The target is 4-hydroxybenzoyl-CoA thioesterase from Alphaproteobacteria.

Target sequence: MSGQVFSVERRVRFADCDAAGIVFFPRYFEMLNGVVEDWFAGPLDLSFAELHLRRHASVPTAAIEACFVAPSRLEDDLTFTLAVTRLGGASCTLRHRITSGEALRFEATQTIVHVGASLKPEPWPEALRARIAPFLESAP

Starting minibinder sequence: GPFDSEKRKRLMREFAKRFLGRYDPNAELDIEIEPLYPEYPGLPDSERPFRERLRIYYSFLSEDDR

Predicted complex (target, then binder):
Amino acid sequence: MSGQVFSVERRVRFADCDAAGIVFFPRYFEMLNGVVEDWFAGPLDLSFAELHLRRHASVPTAAIEACFVAPSRLEDDLTFTLAVTRLGGASCTLRHRITSGEALRFEATQTIVHVGASLKPEPWPEALRARIAPFLESAP
Amino acid sequence: GPFDSEKRKRLMREFAKRFLGRYDPNAELDIEIEPLYPEYPGLPDSERPFRERLRIYYSFLSEDDR
């Protein structure tokens, strides 16, 4: 069974762009941050407010590798997808893709680490791990 | 030029501090930028494809945490 894929749609706004109407590349990372936050709040049932303010935990990015395949332009309709490629004891690796229609614009691999109040890695709480696991990609 | 790797690294460090680095201001960043422009000749620099890898070495994380 293939893993679940989380999807978010977002139109490119003026604030995302340089003077030529092309998405300024660091904005993709801000957009990804929003997708991860939405994934947590939705399917993972753990809003960032609950994670940070009540649990005093966080999920900092330890690594990210991105390929900026083709430009995105003002008012493009973008589809963001998120899948999990690896689920470790205190970390997980996410695959992001951004498309407009059938055209791939951006893709990235991002590793996040679960960090508790001590600012040290801590195992995923079991309930949270159980909600992440369905997004693991199946081997082909 | 606009693909000056040091300029892009500086932009990336500034951006990373805004959304990643608030957890450890002493974190070290390892940034590699690999332009893919041989595959897309004639594009303006702002439209050229490239690969960028950012690794963040927080003082509280080990290599095994990645």
């Amino acid at each position: 069974m293939s893993g679940q894929v989380f999807s978010v749609e977002r139109r490119v706004r003026f604030a995302d762009c340089d003077a030529a109407g092309i998405v300024f590349f660091p904005r993709y990372f801000e957009m990804l941050n929003g997708v991860v936050e939405d994934w947590f709040a939705g399917p993972l049932d753990l809003s960032f407010a609950e994670l940070h303010l009540r649990r005093h935990a966080s999920v900092p990015t330890a690594a990210i590798e991105a390929c900026f395949v083709a430009p995105s332009r003002l008012e493009d309709d973008l589809t963001f997808t998120l899948a999990v490629t690896r689920l470790g004891g205190a970390s997980c690796t996410l695959r992001h893709r951004i498309t407009s229609g059938e055209a791939l614009r951006f893709e990235a691999t991002q590793t996040i680490v679960h960090v508790g109040a001590s600012l040290k890695p801590e195992p995923w709480p079991e309930a949270l791990r159980a909600r992440i696991a369905p997004f693991l990609e199946s081997a082909p | 030029g606009p693909f000056d790797s040091e300029k892009r690294k500086r932009l990336m460090r500034e951006f990373a501090k805004r959304f990643l680095g608030r957890y450890d201001p002493n974190a070290e960043l390892d940034i590699e930028i690999e332009p893919l422009y041989p595959e897309y000749p004639g594009l303006p620099d702002s439209e050229r494809p490239f690969r960028e890898r950012l690794r963040i070495y927080y003082s509280f994380l080990s290599e095994d945490d990645r």

Nothing here is measured: every structure and every effect on binding is a computed prediction.

Carrying L11I and R66Y, the binder is predicted to bind far better than the starting design, which has no reliable placement on the target. Now I11, in the binder's first helix, rests against target F24 and F25, while the terminal Y66 meets target A62. Both contacts suit nonpolar surfaces, though neither mutation can be credited alone. This candidate becomes the reference, the design that further mutations build on and are compared with.

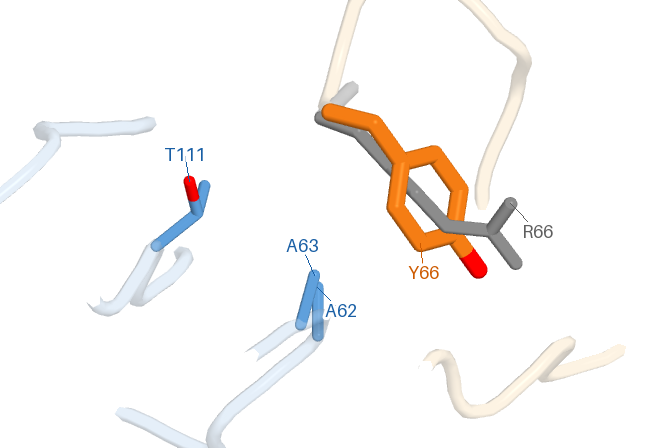
R66Y beside target A62, A63 and T111, with the old side chain gray, the new one orange and target residues blue. Dashes in these pictures mark polar contacts in a single prediction; the discussion ignores those that don't recur across predictions.

For the F60L variant, the modelled interface is far weaker. In the reference, the binder's loop residue F60 lies against target V115; with leucine, the binder cannot be placed with confidence. Leucine is also hydrophobic, so the size or flat shape of the ring may be what matters. F60 stays.

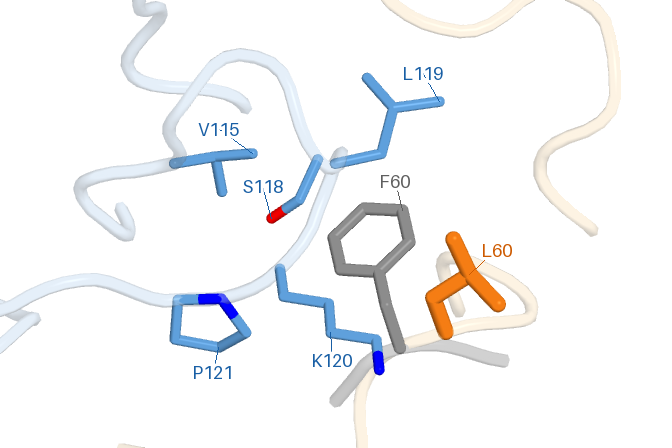
F60L near target V115, L119 and P121.

Relative to the reference, Y23F makes the predicted interaction far stronger. The binder's loop tyrosine touches target S58 and P60, and phenylalanine keeps the P60 contact. Removing the hydroxyl may spare the cost of partly burying a polar group, although the contacts alone do not explain so large a gain. This candidate is the new reference.

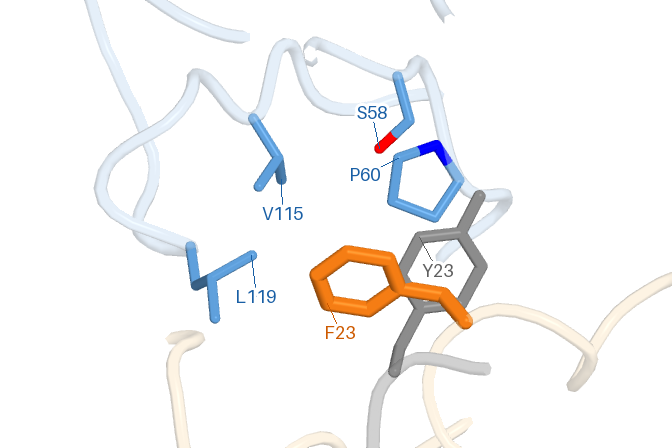
Y23F with target S58, P60, V115 and L119.

In this model, F50I with R55Y appears to leave the binder worse at binding. Both lie in its second strand. I50 keeps the backbone hydrogen bond and packing with target F68 but loses target F25. Where R55 only grazes target A62 and A63, Y55 sits against A63 and hydrogen-bonds to target E65. These additions apparently fail to offset the loss, and the pair is dropped.

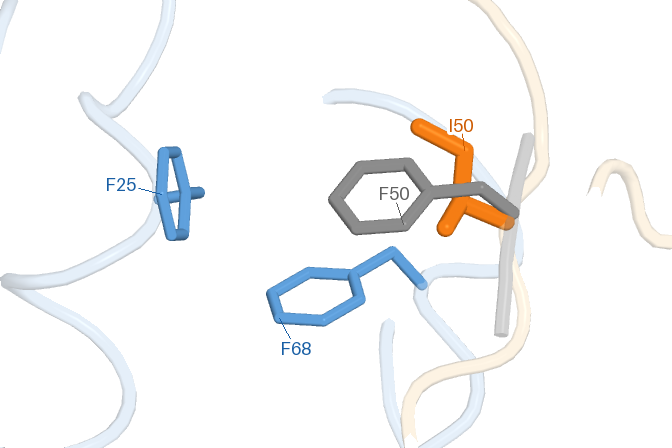
F50I beside target F25 and F68.

Predicted binding after L61W is far worse than that of the reference. The binder's loop residue L61 nestles against target V113 and P121, whereas the tryptophan variant has no dependable bound position. The indole is plausibly too bulky for this spot, and leucine is retained.

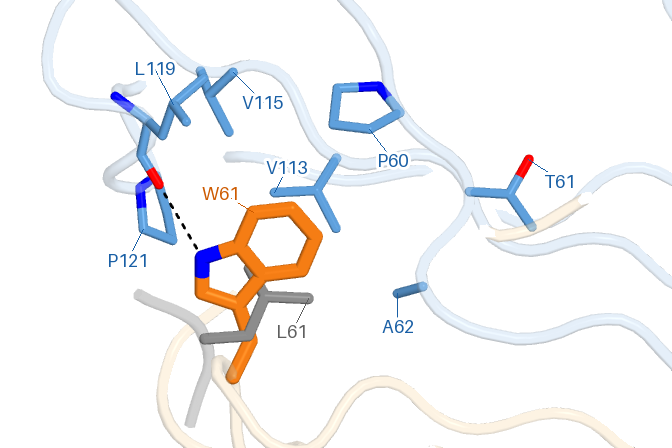
L61W among target residues including A62, V113, V115 and P121.

Carrying D65A, the binder is expected to bind far worse. D65, in its terminal loop, leans on target P121; alanine gives that up and merely brushes target T111 and V113. Aspartate may help hold the loop in place through its reach or its polarity. The reference is unchanged.

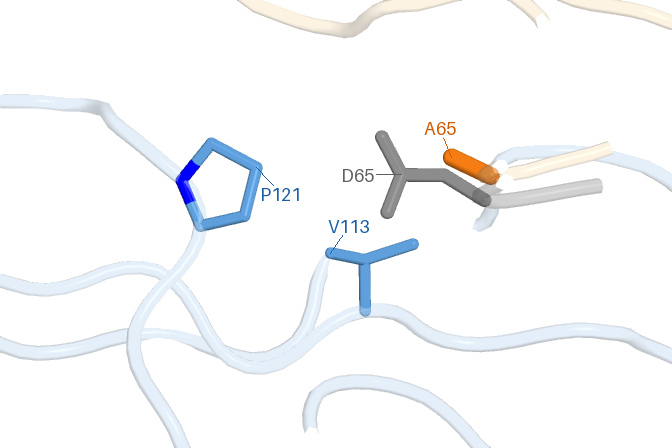
D65A near target V113 and P121.

For the R51W and R55L variant, computed binding is far poorer, and no trustworthy complex emerges. In the reference, binder R51 contacts target C67, and binder R55 skims target A62 and A63. Replacing two charged strand residues with hydrophobic ones may disturb how the strand presents itself, but their effects cannot be separated. Both arginines stay.

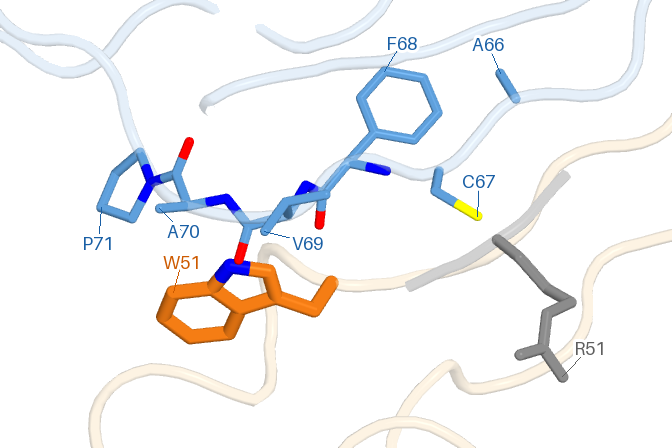
R51W, laid onto the reference pose, near target A66, C67, F68 and V69.

Relative to the reference, E52D with R53K makes the modelled interaction far weaker. Binder residue 52 keeps its backbone hydrogen bond with target A66, but its packing moves from target F29 to F68. K53 meets target E65 as arginine does, while binder F50 loses target F25. The shorter aspartate may fill the aromatic patch less well, though lysine could share the blame. Neither is kept.

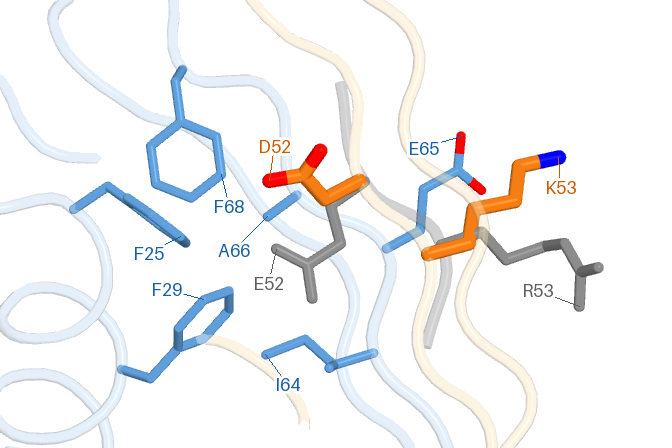
E52D and R53K with target residues including F25, F29, E65 and F68.

In this model, F60V with Y66T appears to leave the binder far worse at binding, with no reliable docked arrangement. The mutations remove the rings that cover target V115 and A62, respectively. Short, branched side chains probably cannot span the same distances, which agrees with the F60L result without isolating either change. The reference stands.

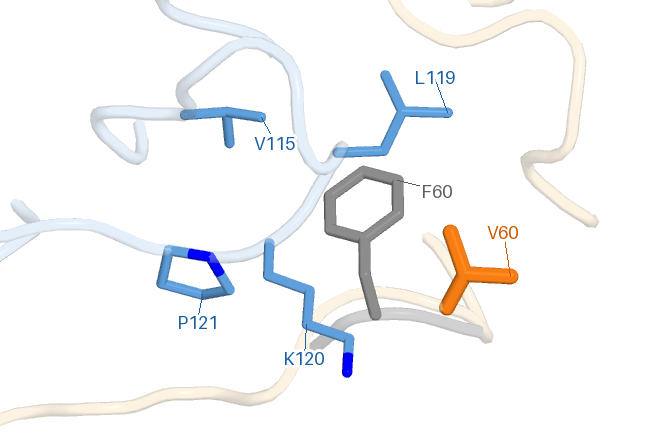
F60V near target V115, L119, K120 and P121.

Binding after R53W and L54I is predicted to fall far below that of the reference. Locally, little seems amiss: W53 still touches target E65, and I54 keeps the backbone hydrogen bond with target I64 while reaching target F29. Elsewhere, however, binder I11, F50 and E52 lose target F24, F25 and F29, respectively. The pair seems to unsettle the wider packing and is set aside.

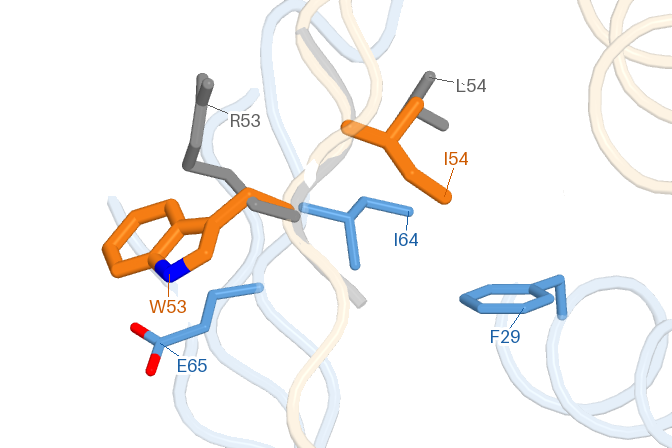
R53W and L54I beside target F29, I64 and E65.

Carrying F19E, the binder is predicted to bind about as well as the reference. This position in the first helix trades packing against target F29 for a hydrogen bond to target N33. The polar contact may roughly compensate for the nonpolar one. With no clear gain, F19 remains.

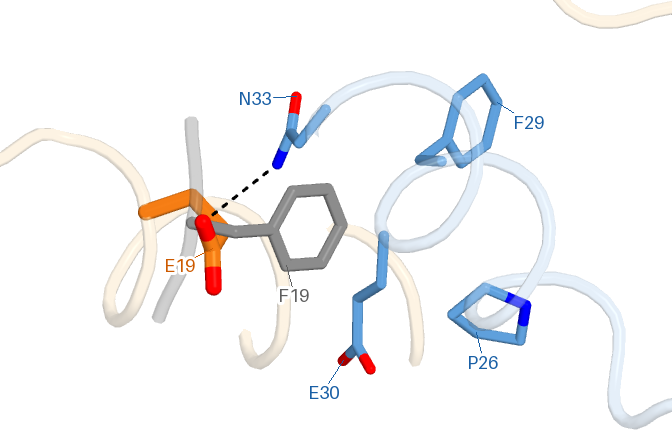
F19E with target P26, F29, E30 and N33.

For the Y58H variant, modelled binding is essentially unchanged. Histidine preserves this loop position's hydrogen bond to the backbone of target T61 but loses the packing against target P60. Meanwhile, binder F19 gains contact with target P26 and a backbone hydrogen bond to target N33, and binder L61 reaches target A62. These shifts may balance out, and Y58 is kept.

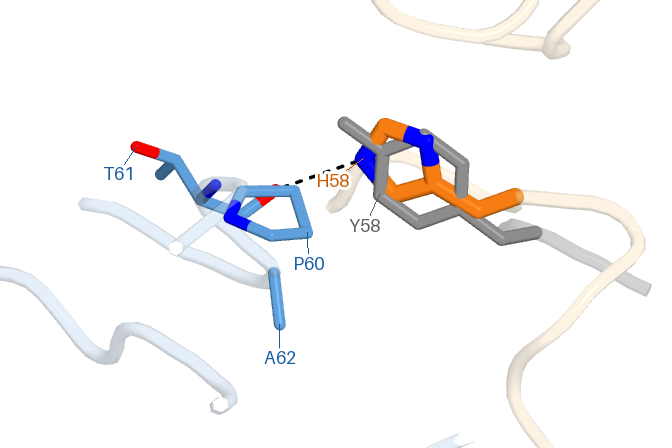
Y58H beside target P60, T61 and A62.

Relative to the reference, F50I alone makes the predicted interaction weaker. The backbone hydrogen bond with target F68 survives, but the side chain no longer lies against target F25 or F68. Binder E52 picks up a contact with F68, apparently too little to compensate. Tested without R55Y, the mutation suggests that strand pairing needs support from the aromatic ring, and F50 stays.

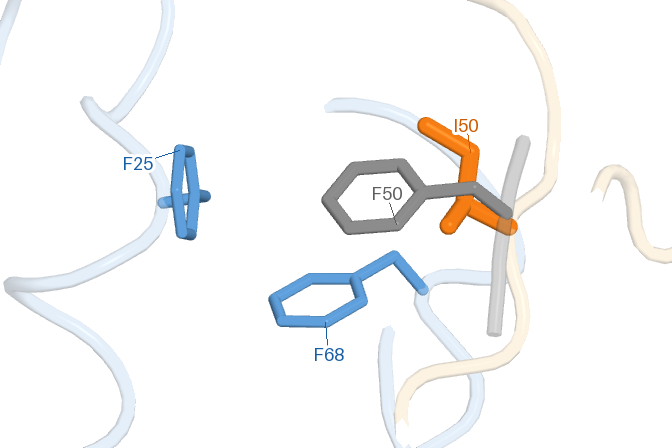
F50I as a single mutation, with target F25 and F68.

In this model, F50Q with F60L appears to leave the binder far worse at binding, and its placement becomes uncertain. Glutamine puts a polar amide where a ring meets target F25 and F68, while leucine replaces the ring on target V115. Since F60L is very damaging by itself, this candidate says little about glutamine. Neither mutation is carried forward.

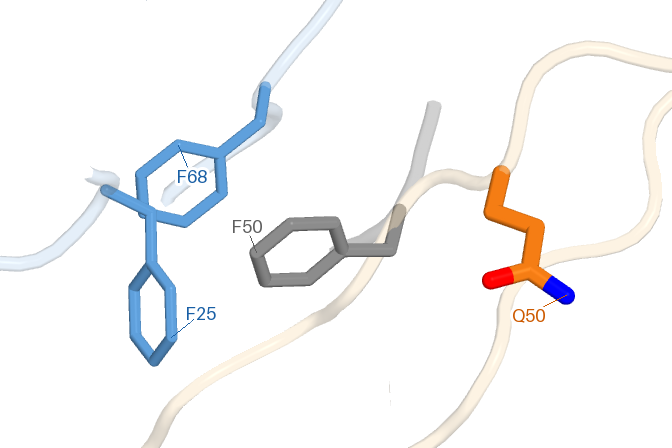
F50Q, laid onto the reference pose, beside target F25 and F68.

Computed binding after L61Q is far worse than that of the reference. Glutamine gives up leucine's contacts with target V113 and P121 and only grazes target A62. Binder Y66 gains V113, but binder F50 and E52 lose target F25 and F29. Together with L61W, this suggests that the site needs both nonpolar character and moderate size. L61 stays.

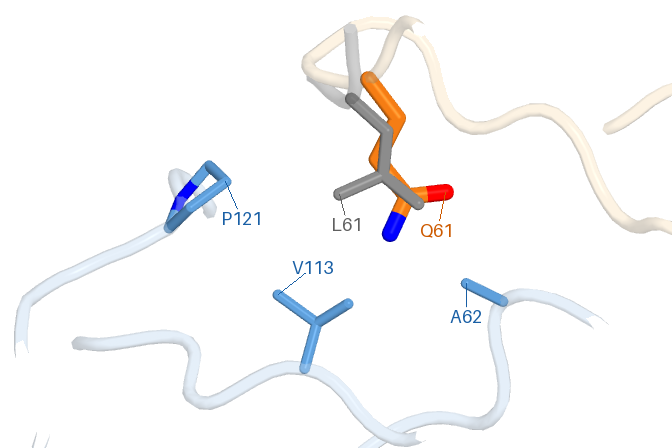
L61Q near target A62, V113 and P121.

Carrying E52L, the binder is predicted to bind better than the reference. Leucine retains the backbone hydrogen bond with target A66 and the contact with target F29, and adds packing against target F68. A hydrophobic side chain probably suits the space between two phenylalanines better than a carboxylate does. This candidate becomes the reference.

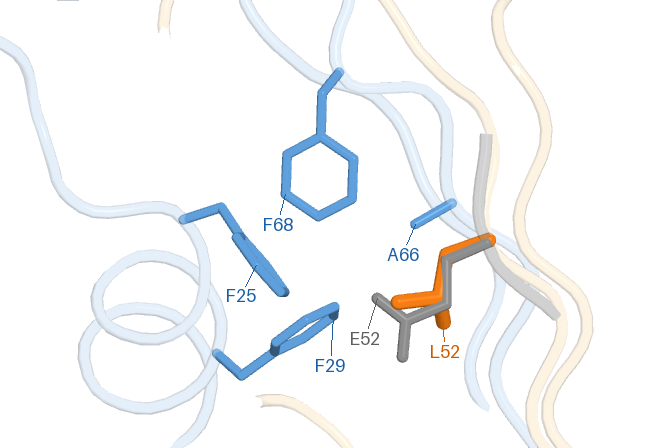
E52L among target F25, F29, A66 and F68.

For the L54F and D65I variant, the modelled interface is weaker. F54 keeps leucine's backbone hydrogen bond and packing with target I64, and I65 adds target V113 to the existing P121 contact. Binder R55 also gains target A63, but binder F23, F60 and L61 lose target S58, V115 and V113, respectively. The added bulk may displace useful contacts, though either mutation could be responsible. Both are dropped.

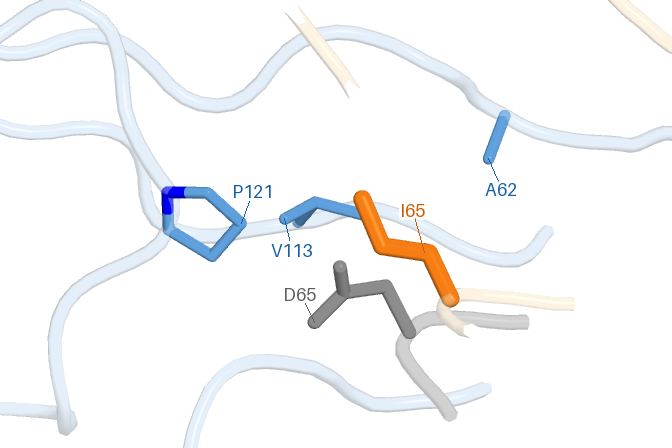
D65I beside target A62, V113 and P121.

The best design overall carries L11I, Y23F, E52L and R66Y. It has a confidently modelled interface and is predicted to bind far better than the starting design.

Final sequence: GPFDSEKRKRIMREFAKRFLGRFDPNAELDIEIEPLYPEYPGLPDSERPFRLRLRIYYSFLSEDDY

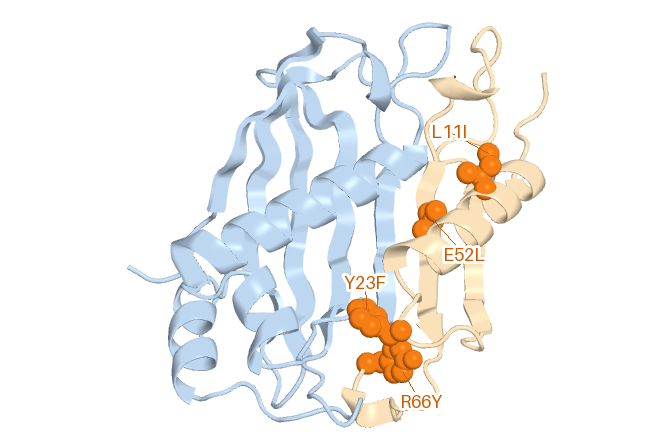
The final complex, with the target pale blue, the binder pale orange and side chains that differ from the start as orange spheres.

The predictions favor a binder that pairs a strand with the target and surrounds it with fitted hydrophobic side chains. Binder F50, L52, L54 and I56 make backbone hydrogen bonds with target F68, A66, I64 and A62. Along this strand, an aromatic ring is preferred at position 50 and leucine over glutamate at 52. Binder helix residues R8, I11, M12 and F15 cover the neighboring patch around target F24, F25, P26 and F29, while binder E47 forms a salt bridge with target R73.

In the binder's loops, the predictions favor phenylalanine at 23 against target P60, phenylalanine at 60 against target V115, and leucine at 61 against target V113 and P121. Aspartate is preferred to alanine at 65, and Y66 is supported jointly with I11. There is more freedom at 19, which accepts phenylalanine or glutamate, and at 58, where tyrosine or histidine can hydrogen-bond to the target backbone. The changes to avoid are replacing the rings at 50 and 60 with smaller side chains, making 61 polar or much larger, and adding bulk that gains a local contact at the expense of packing elsewhere.